Antibody substitutions against the protease Prp

The target is the ribosomal-processing cysteine protease Prp from Ezakiella: MIVVTLFKNEKGFYGFRSQGHAGYDDYGKDIVCAAVSVLTHTVYRSAIVNCQLKKGDYTEKMIEDDDESLMEFISKVQSDDLDLIMRTLLEGVKSLVESYGQFVRLEMEE

The starting antibody Fv, numbered sequentially along each chain: VH: EVQLVESGGGLVQPGGSLRLSCEASEIPFFLYYMNWVRQAPGKGLEWVSIITMRGYTNYADSVKGRFTISRDNSKNTMYLQMNSLRAEDTAVYYCARRERGRPFDFWGQGTLVTVSS VL: QSVLTQPPSVSAAPGQKVTISCSGSSSNVDLRRLSWYQQLPGTAPKLLIYDASKRASGIPDRFSGSKSGTSATLGITGLQTGDEADYYCGTWDSSLKGWVFGGGTKLTVL

Folding the sequences together gives this model.
Amino acid sequence: MIVVTLFKNEKGFYGFRSQGHAGYDDYGKDIVCAAVSVLTHTVYRSAIVNCQLKKGDYTEKMIEDDDESLMEFISKVQSDDLDLIMRTLLEGVKSLVESYGQFVRLEMEE
Amino acid sequence: EVQLVESGGGLVQPGGSLRLSCEASEIPFFLYYMNWVRQAPGKGLEWVSIITMRGYTNYADSVKGRFTISRDNSKNTMYLQMNSLRAEDTAVYYCARRERGRPFDFWGQGTLVTVSS
Amino acid sequence: QSVLTQPPSVSAAPGQKVTISCSGSSSNVDLRRLSWYQQLPGTAPKLLIYDASKRASGIPDRFSGSKSGTSATLGITGLQTGDEADYYCGTWDSSLKGWVFGGGTKLTVL
């Protein structure tokens, strides 16, 4: 099970966490893990590059090996652009939940 | 069909450097944990390094601090920068792919690195 | 220290059966996810068995795998001269955060 959590407050969305592994495919590729990884990494890069975030503007945690999977990004700086980027992740994960809800769960956290 | 093609091997003196490449076809390359596995002449397989989907890396102790693995997903290519080469680094270097918790399902044909005076 | 121990060689006549063992020396390896590889002379390794007992695509059923306790076993029945190769077990090691191979077993078909 992958759990994707979006962080929001009254100013909008400002970060996310992705935890766990989907366990979708017994052999070959796990397309659910791959889809979440591409979505989260793209949104992470887009937030930093397109919102022009500097090292002190955000925190991150990334662990990825056979035992653990965790990606967390939290911006200390909020903007309409960051909110839109995080909402893009939200819509992507919603689509995955619709098709692969046994392997991906969406959560919100304030 | 999936193909992994290694290049950049050759003869180098001790203390020298080489950069190996592994180009993948029949993608999606970005899904895979990419690995280097080497085999010294007449010896067994030795895992060298991994780079994961998100870019986390690790190395066998024998190469830690001397070798650097990297990937460029836009080119479907993985690299191994080998510095401070030693005679014991002489081997065929294989590119091999796997997913998390899964086996190496495809291997390249290897590229020979010879470290000799 | 070797985490996975294999016999250095085994031999049997054509048509016979052979087994190759792979013993884990540490609780940090999960033999349930162990895989077996065949390396024919002058070629790259090829996946035979994954998850200890499942055959990779295109592998004939005379190749089999099993596990018991701290040991995994590759079985080959109906031996052919074309089966002469080196055989490796391998898996993820959680303490090393890396992949490990057994030392390899040379199969001779006499």

Nothing here is measured: every structure and every effect on binding is a model's prediction.

Problem. Up, down or flat: how does VH R98I move predicted binding?

Solution. Down. R98, in CDR-H3, forms a salt bridge with target D66, which uncharged isoleucine cannot do. That loss is the likely cause, though the variant cannot be placed reliably. The starting design remains the running best.

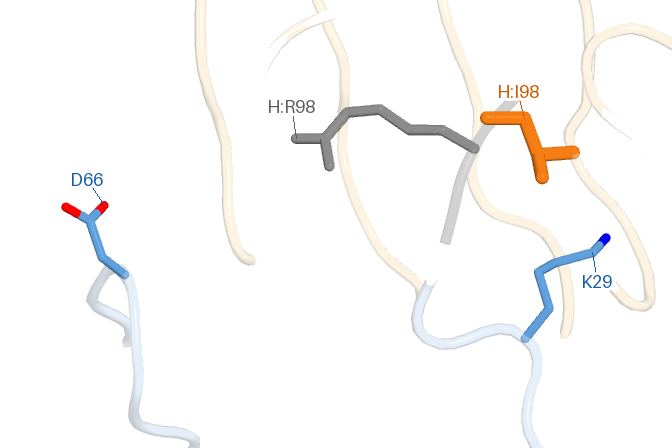
VH R98I near target K29 and D66, with the old side chain gray, the new one orange and target residues blue. Throughout, dashed lines are the polar contacts of just the one model drawn; a bond that most other predictions lack is treated as absent in the text.

Problem. Does VH T52W lose predicted affinity?

Solution. Yes, it does. T52, in CDR-H2, lies against target E64 and hydrogen-bonds to it. The candidate's pose is uncertain, but tryptophan is plausibly too bulky to replace this small polar contact.

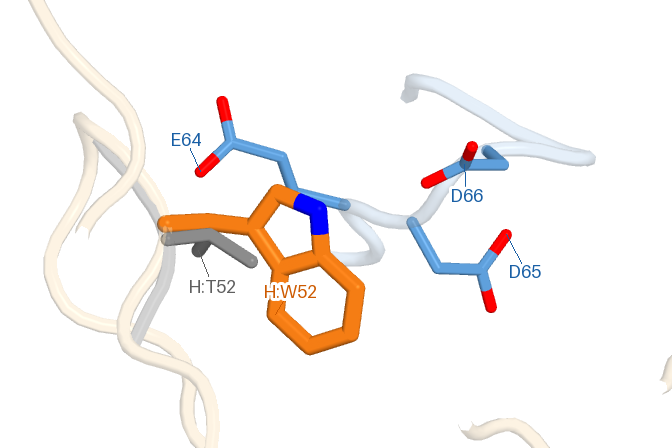
VH T52W, overlaid on the earlier pose, with target E64, D65 and D66.

Problem. What is the verdict on VH Y32R, VH R102T and VL S94D together?

Solution. Unfavorable, with weaker predicted binding and no dependable pose. VH Y32 has no stable contact, but VH R102 hydrogen-bonds to the backbone of target D26 and rests on target Y27. VL S94 hydrogen-bonds to target D67, which an aspartate might repel. No single substitution can be blamed.

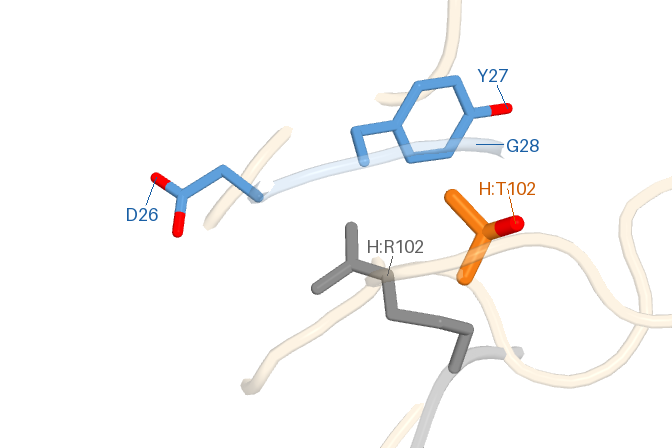
VH R102T, overlaid on the earlier pose, with target D26, Y27 and G28.

Problem. Is combining VH Y56F, VH R102P and VL Y50F bad news for binding?

Solution. Yes, predicted binding suffers. VH Y56 covers target M62, I63 and E64, while VL Y50 and VH R102 touch target Y27. The phenylalanines only remove hydroxyls, whereas proline removes a charge and constrains CDR-H3. Proline is a reasonable suspect, but the pose is unresolved and the effects are inseparable.

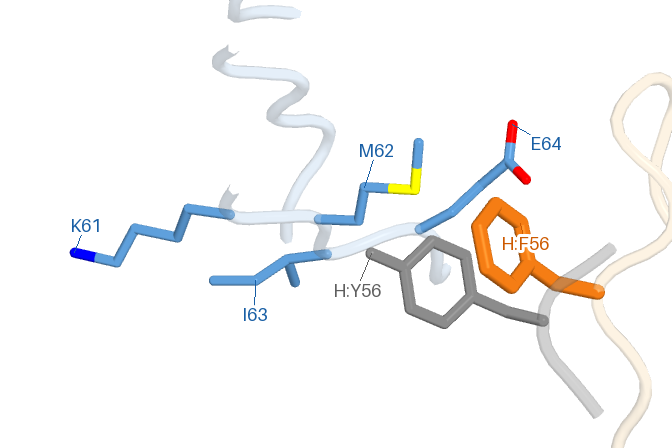
VH Y56F with target K61, M62, I63 and E64.

Problem. Does VH L31I send predicted binding up, down or leave it flat?

Solution. Flat. In CDR-H1, leucine grazes target A34 and isoleucine grazes target V38, so the position seems peripheral. VH Y56 also slips off target M62 and I63, without evident cost. The substitution is not kept.

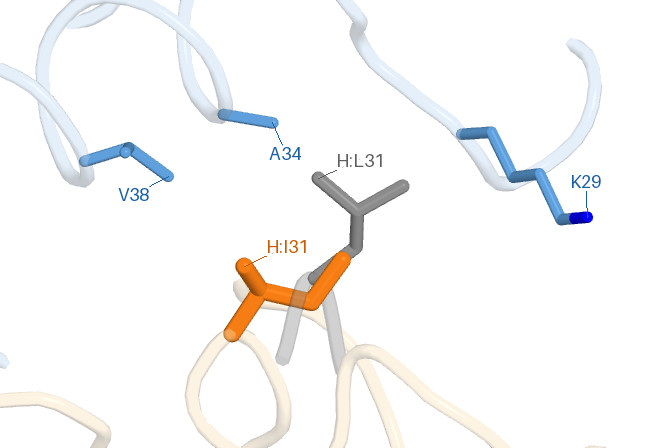
VH L31I with target K29, A34 and V38.

Problem. Does VL K97Y cost affinity?

Solution. Yes, predicted affinity falls. K97, in CDR-L3, forms salt bridges with target D65 and D67. No trustworthy pose emerges for tyrosine, but this acidic stretch probably needs a positive partner.

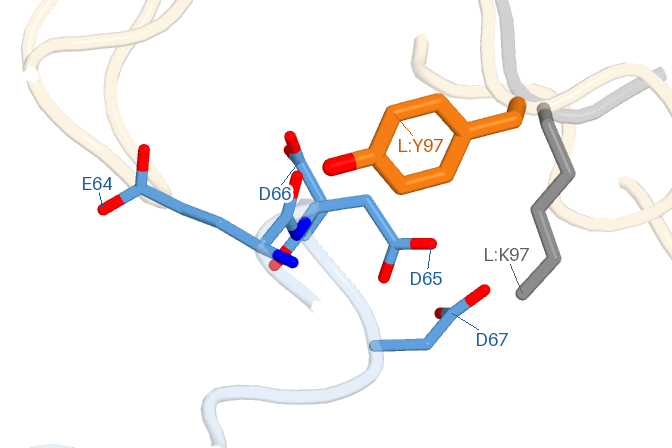
VL K97Y, overlaid on the earlier pose, with target E64 through D67.

Problem. How should we judge VL D51N?

Solution. Neutral: predicted binding is about the same. D51, in CDR-L2, sits near the like charge of target D26. Asparagine removes that pairing and makes no lasting contact, so any repulsion appears minor. We stay with the starting design.

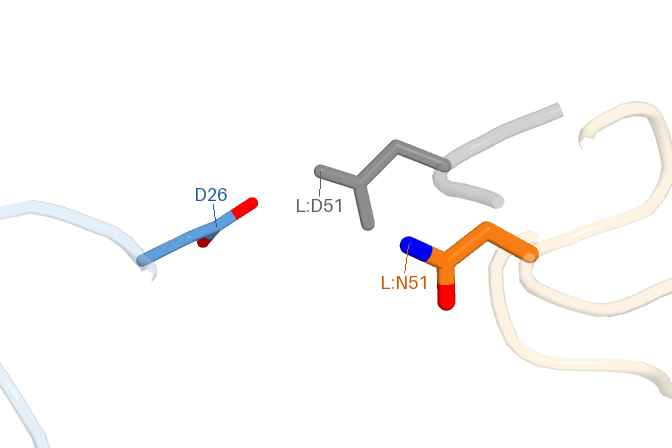
VL D51N with target D26.

Problem. Is VL K97R bad news?

Solution. No, good news: predicted binding rises. Lysine bridges target D65 and D67, whereas arginine bridges D65 and E68 and also lies against E68. Its longer reach and broader charged group probably suit this cluster of acids. This candidate becomes the running best.

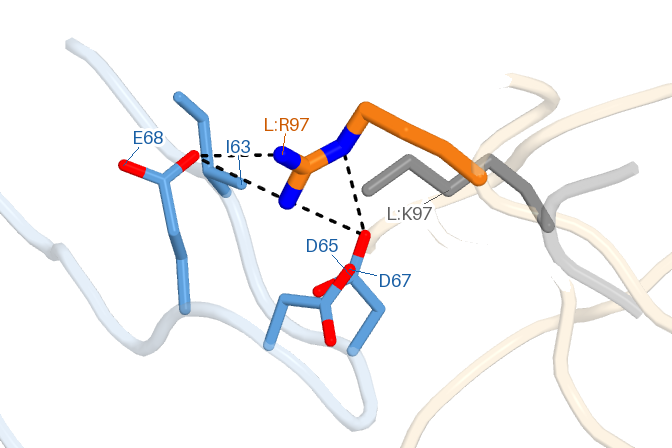
VL K97R with target I63, D65, D67 and E68.

Problem. Which way does VH R54I take predicted binding: up, down or flat?

Solution. Down. R54, in CDR-H2, hydrogen-bonds to target S37, T40 and S69, forms a salt bridge with E64, and contacts M62 and M71. Isoleucine touches only target H41 and E64, with a backbone hydrogen bond to H41, and the pose shifts. A short, nonpolar side chain apparently cannot replace that network.

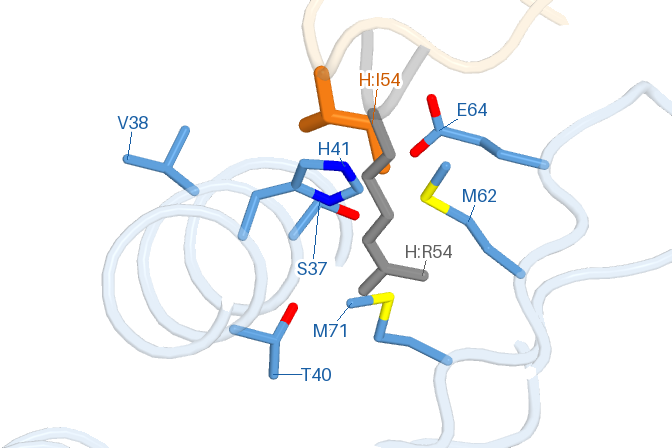
VH R54I with target S37, V38, T40, H41, M62, E64 and M71.

Problem. Does VH Y56L lose affinity?

Solution. No, predicted affinity is preserved. Leucine covers target M62, I63 and E64 as tyrosine does, suggesting that this CDR-H2 position needs no ring. VH M53 and R54 lose contact with target S37, and R54 its bond to T40, without apparent penalty. The running best keeps tyrosine.

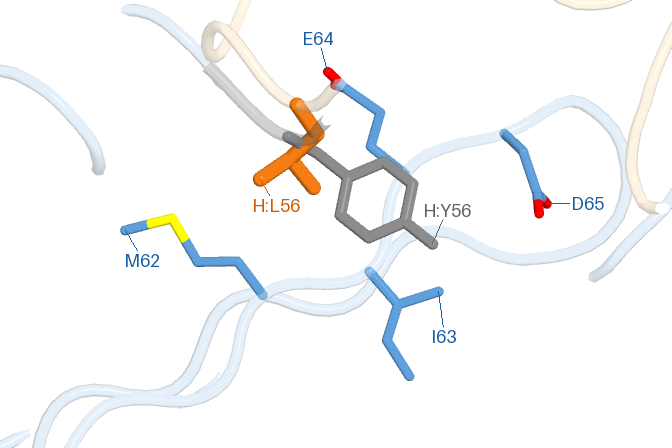
VH Y56L with target M62 through D65.

Problem. What is the verdict on VH Y33N, VL K54N and VL R97Y together?

Solution. Strongly unfavorable: predicted binding is far weaker, and the pose is uncertain. VH Y33 rests on target E64, VL K54 has no stable contact in the running best, and VL R97 bridges target D65 and E68. Tyrosine at VL 97 has already fared poorly alone, so it probably contributes, but the others may too.

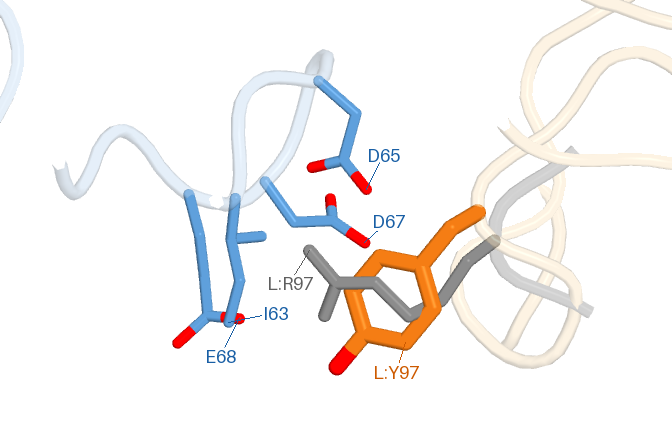
VL R97Y, overlaid on the earlier pose, with target I63, D65, D67 and E68.

Problem. Does VH Y56M spell trouble?

Solution. No, the prediction is neutral. Methionine holds target M62 and E64 but lets go of I63, while VH L31 picks up target A34. A flexible hydrophobic side chain seems adequate, though it is not carried forward.

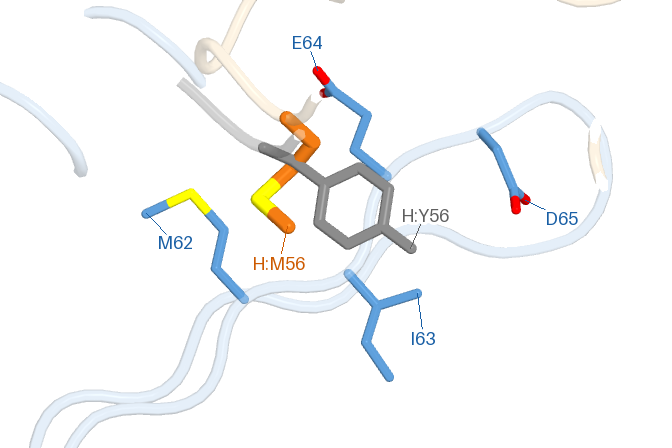
VH Y56M with target M62 through D65.

Problem. Up, down or flat for VH Y56F alone?

Solution. Flat, by prediction, so tyrosine stays. Phenylalanine retains target M62, I63 and E64, making the hydroxyl look dispensable. The earlier loss with VH R102P and VL Y50F therefore probably involves those partners.

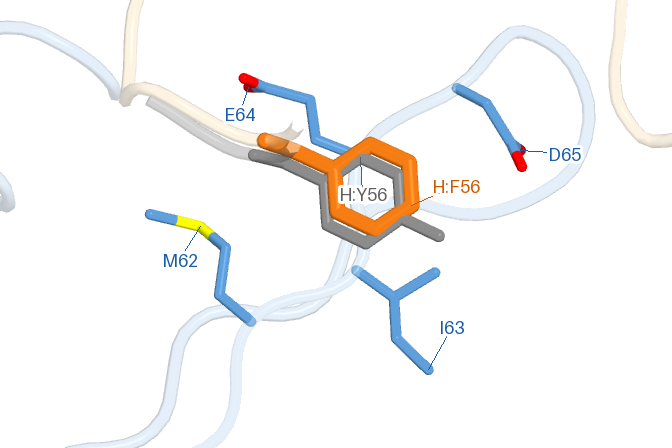
VH Y56F with target M62 through D65.

Problem. Does VH Y33W give up affinity?

Solution. No, it gains a great deal of predicted affinity. In CDR-H1, tyrosine contacts only target E64, while tryptophan spans E64 and D65, and VH M53 gains target V38. The broader ring plausibly covers this strand better, despite VH R54 losing its backbone bond to target E64 and VH E99 leaving target G28. W33 joins VL R97 in the running best.

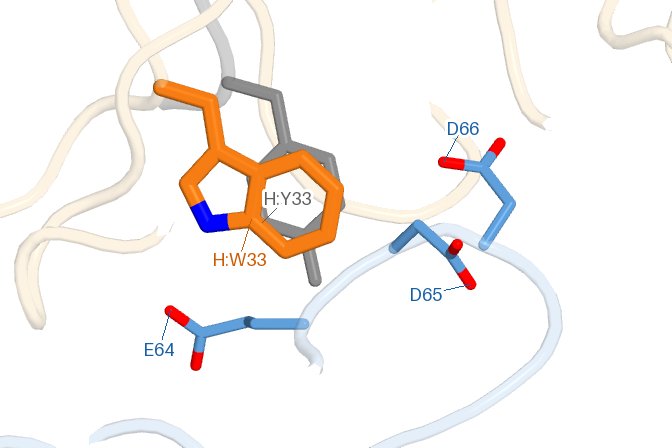
VH Y33W with target E64, D65 and D66.

Problem. How do we judge VH F30Y, VH Y56W and VL S94H together?

Solution. Unfavorable, with weaker predicted binding. VH Y30 settles on target V38, which phenylalanine only brushes. VL H94 hydrogen-bonds to target D65 instead of D67, and VH W56 loses target I63. Elsewhere, CDR-L1 gains polar contacts but brings VL D30 near target D67, while VH W33 loses target D65 and VH R54 its bond to target S69. We cannot divide the blame from this candidate.

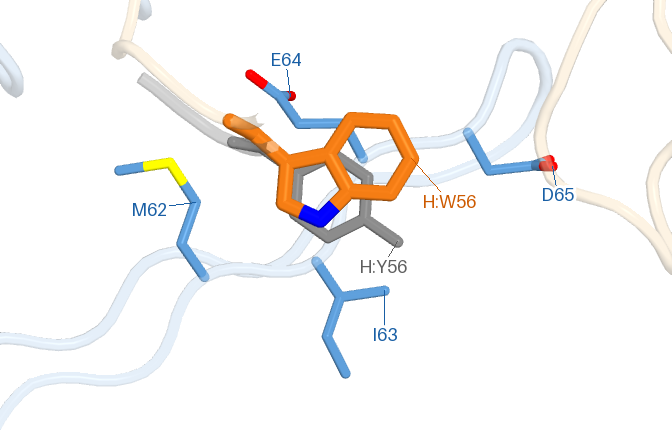
VH Y56W with target M62 through D65.

Problem. Is VH Y56W by itself bad news?

Solution. Yes, predicted binding suffers, although tryptophan keeps target M62, I63 and E64 and adds D65. VH R54 gains a backbone bond to target E64 but leaves target H41. The contacts do not clearly explain the loss; perhaps the larger ring disturbs its neighbors.

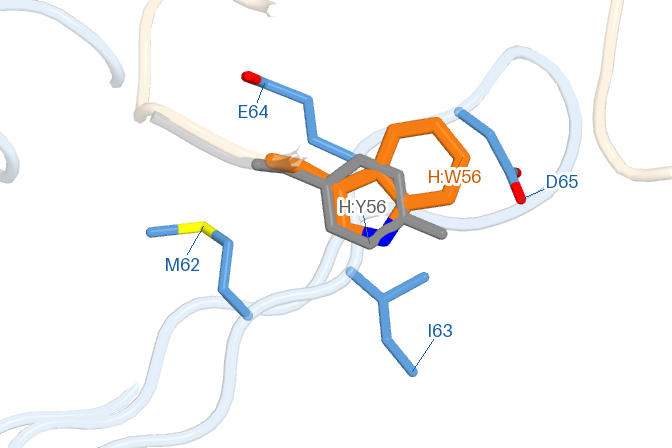
VH Y56W with target M62 through D65.

Problem. Is predicted binding up, down or flat with VH F30Y, E99M and G101Q together?

Solution. Up. Y30 sits more firmly on target V38 than phenylalanine does. In CDR-H3, Q101 lies against target D66 and makes a backbone hydrogen bond to it, where glycine scarcely touches. Neither E99 nor M99 has a stable contact, and VH R102 loses target G28. Removing a negative charge near an acidic surface might help, but the credit belongs to the group, and all three enter the running best.

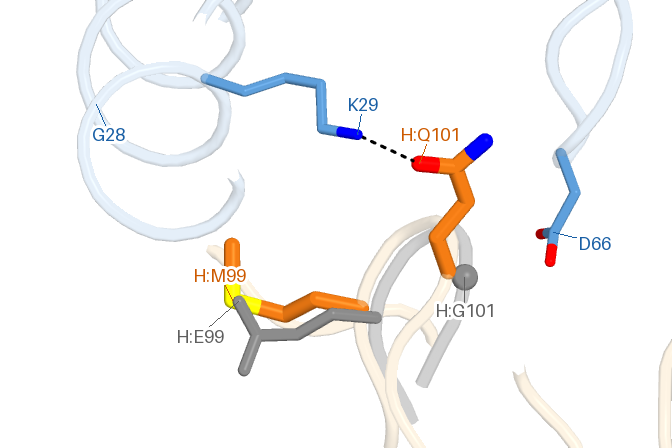
VH G101Q and E99M with target G28, K29 and D66.

Problem. Does VH Y56W lose affinity on this new background?

Solution. Yes, predicted affinity drops sharply. Tryptophan contacts target E64 and D65 but abandons M62 and I63. VH R54 again gains a backbone bond to target E64, yet both it and VH M53 leave target H41, and VL W92 loses its packing against target D67. Since tyrosine, phenylalanine, leucine and methionine are all tolerated, excess bulk is a plausible reason.

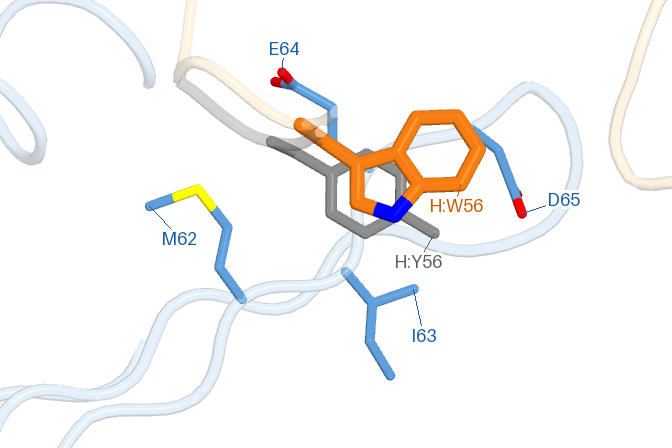
VH Y56W with target M62 through D65.

The best design overall carries VH F30Y, Y33W, E99M and G101Q with VL K97R. It has a confidently modelled interface and is predicted to bind far better than the start.

Its sequence is: VH: EVQLVESGGGLVQPGGSLRLSCEASEIPFYLYWMNWVRQAPGKGLEWVSIITMRGYTNYADSVKGRFTISRDNSKNTMYLQMNSLRAEDTAVYYCARRMRQRPFDFWGQGTLVTVSS VL: QSVLTQPPSVSAAPGQKVTISCSGSSSNVDLRRLSWYQQLPGTAPKLLIYDASKRASGIPDRFSGSKSGTSATLGITGLQTGDEADYYCGTWDSSLRGWVFGGGTKLTVL

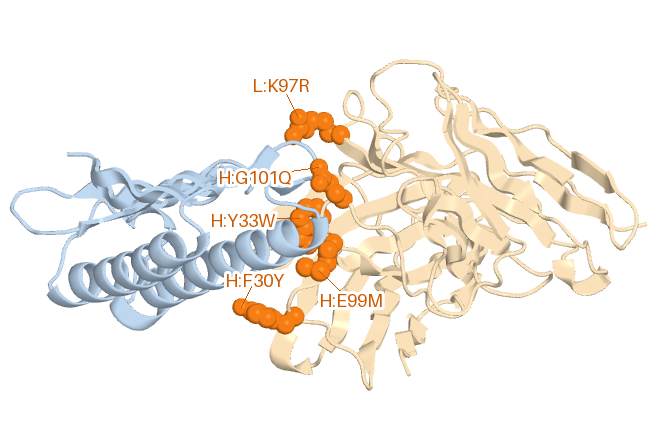
The final complex, with the target pale blue, the antibody pale orange and the changed side chains as orange spheres.

What, then, does this target want? The predictions favor positive charge facing its acidic stretch from E64 to E68: arginine at VH 54 for E64, at VH 98 for D66, and at VL 97 for D65 and E68. VH R54 also reaches the target helix bearing S37, T40 and H41.

Around these charges, the predictions favor tryptophan at VH 33, small polar threonine at VH 52, and tyrosine or a moderately sized hydrophobic residue at VH 56. VH Y30, M99 and Q101 are supported only as a set. VH M53 on the helix, VH R100 at target H21, and VL W92 and S94 at target D67 complete the modelled interface, though none is varied alone.

The predictions argue against replacing the key positive charges with isoleucine or tyrosine, and against tryptophan at VH 52 or 56. Extra bulk appears to pay at VH 33, but touching more target residues does not by itself improve predicted binding.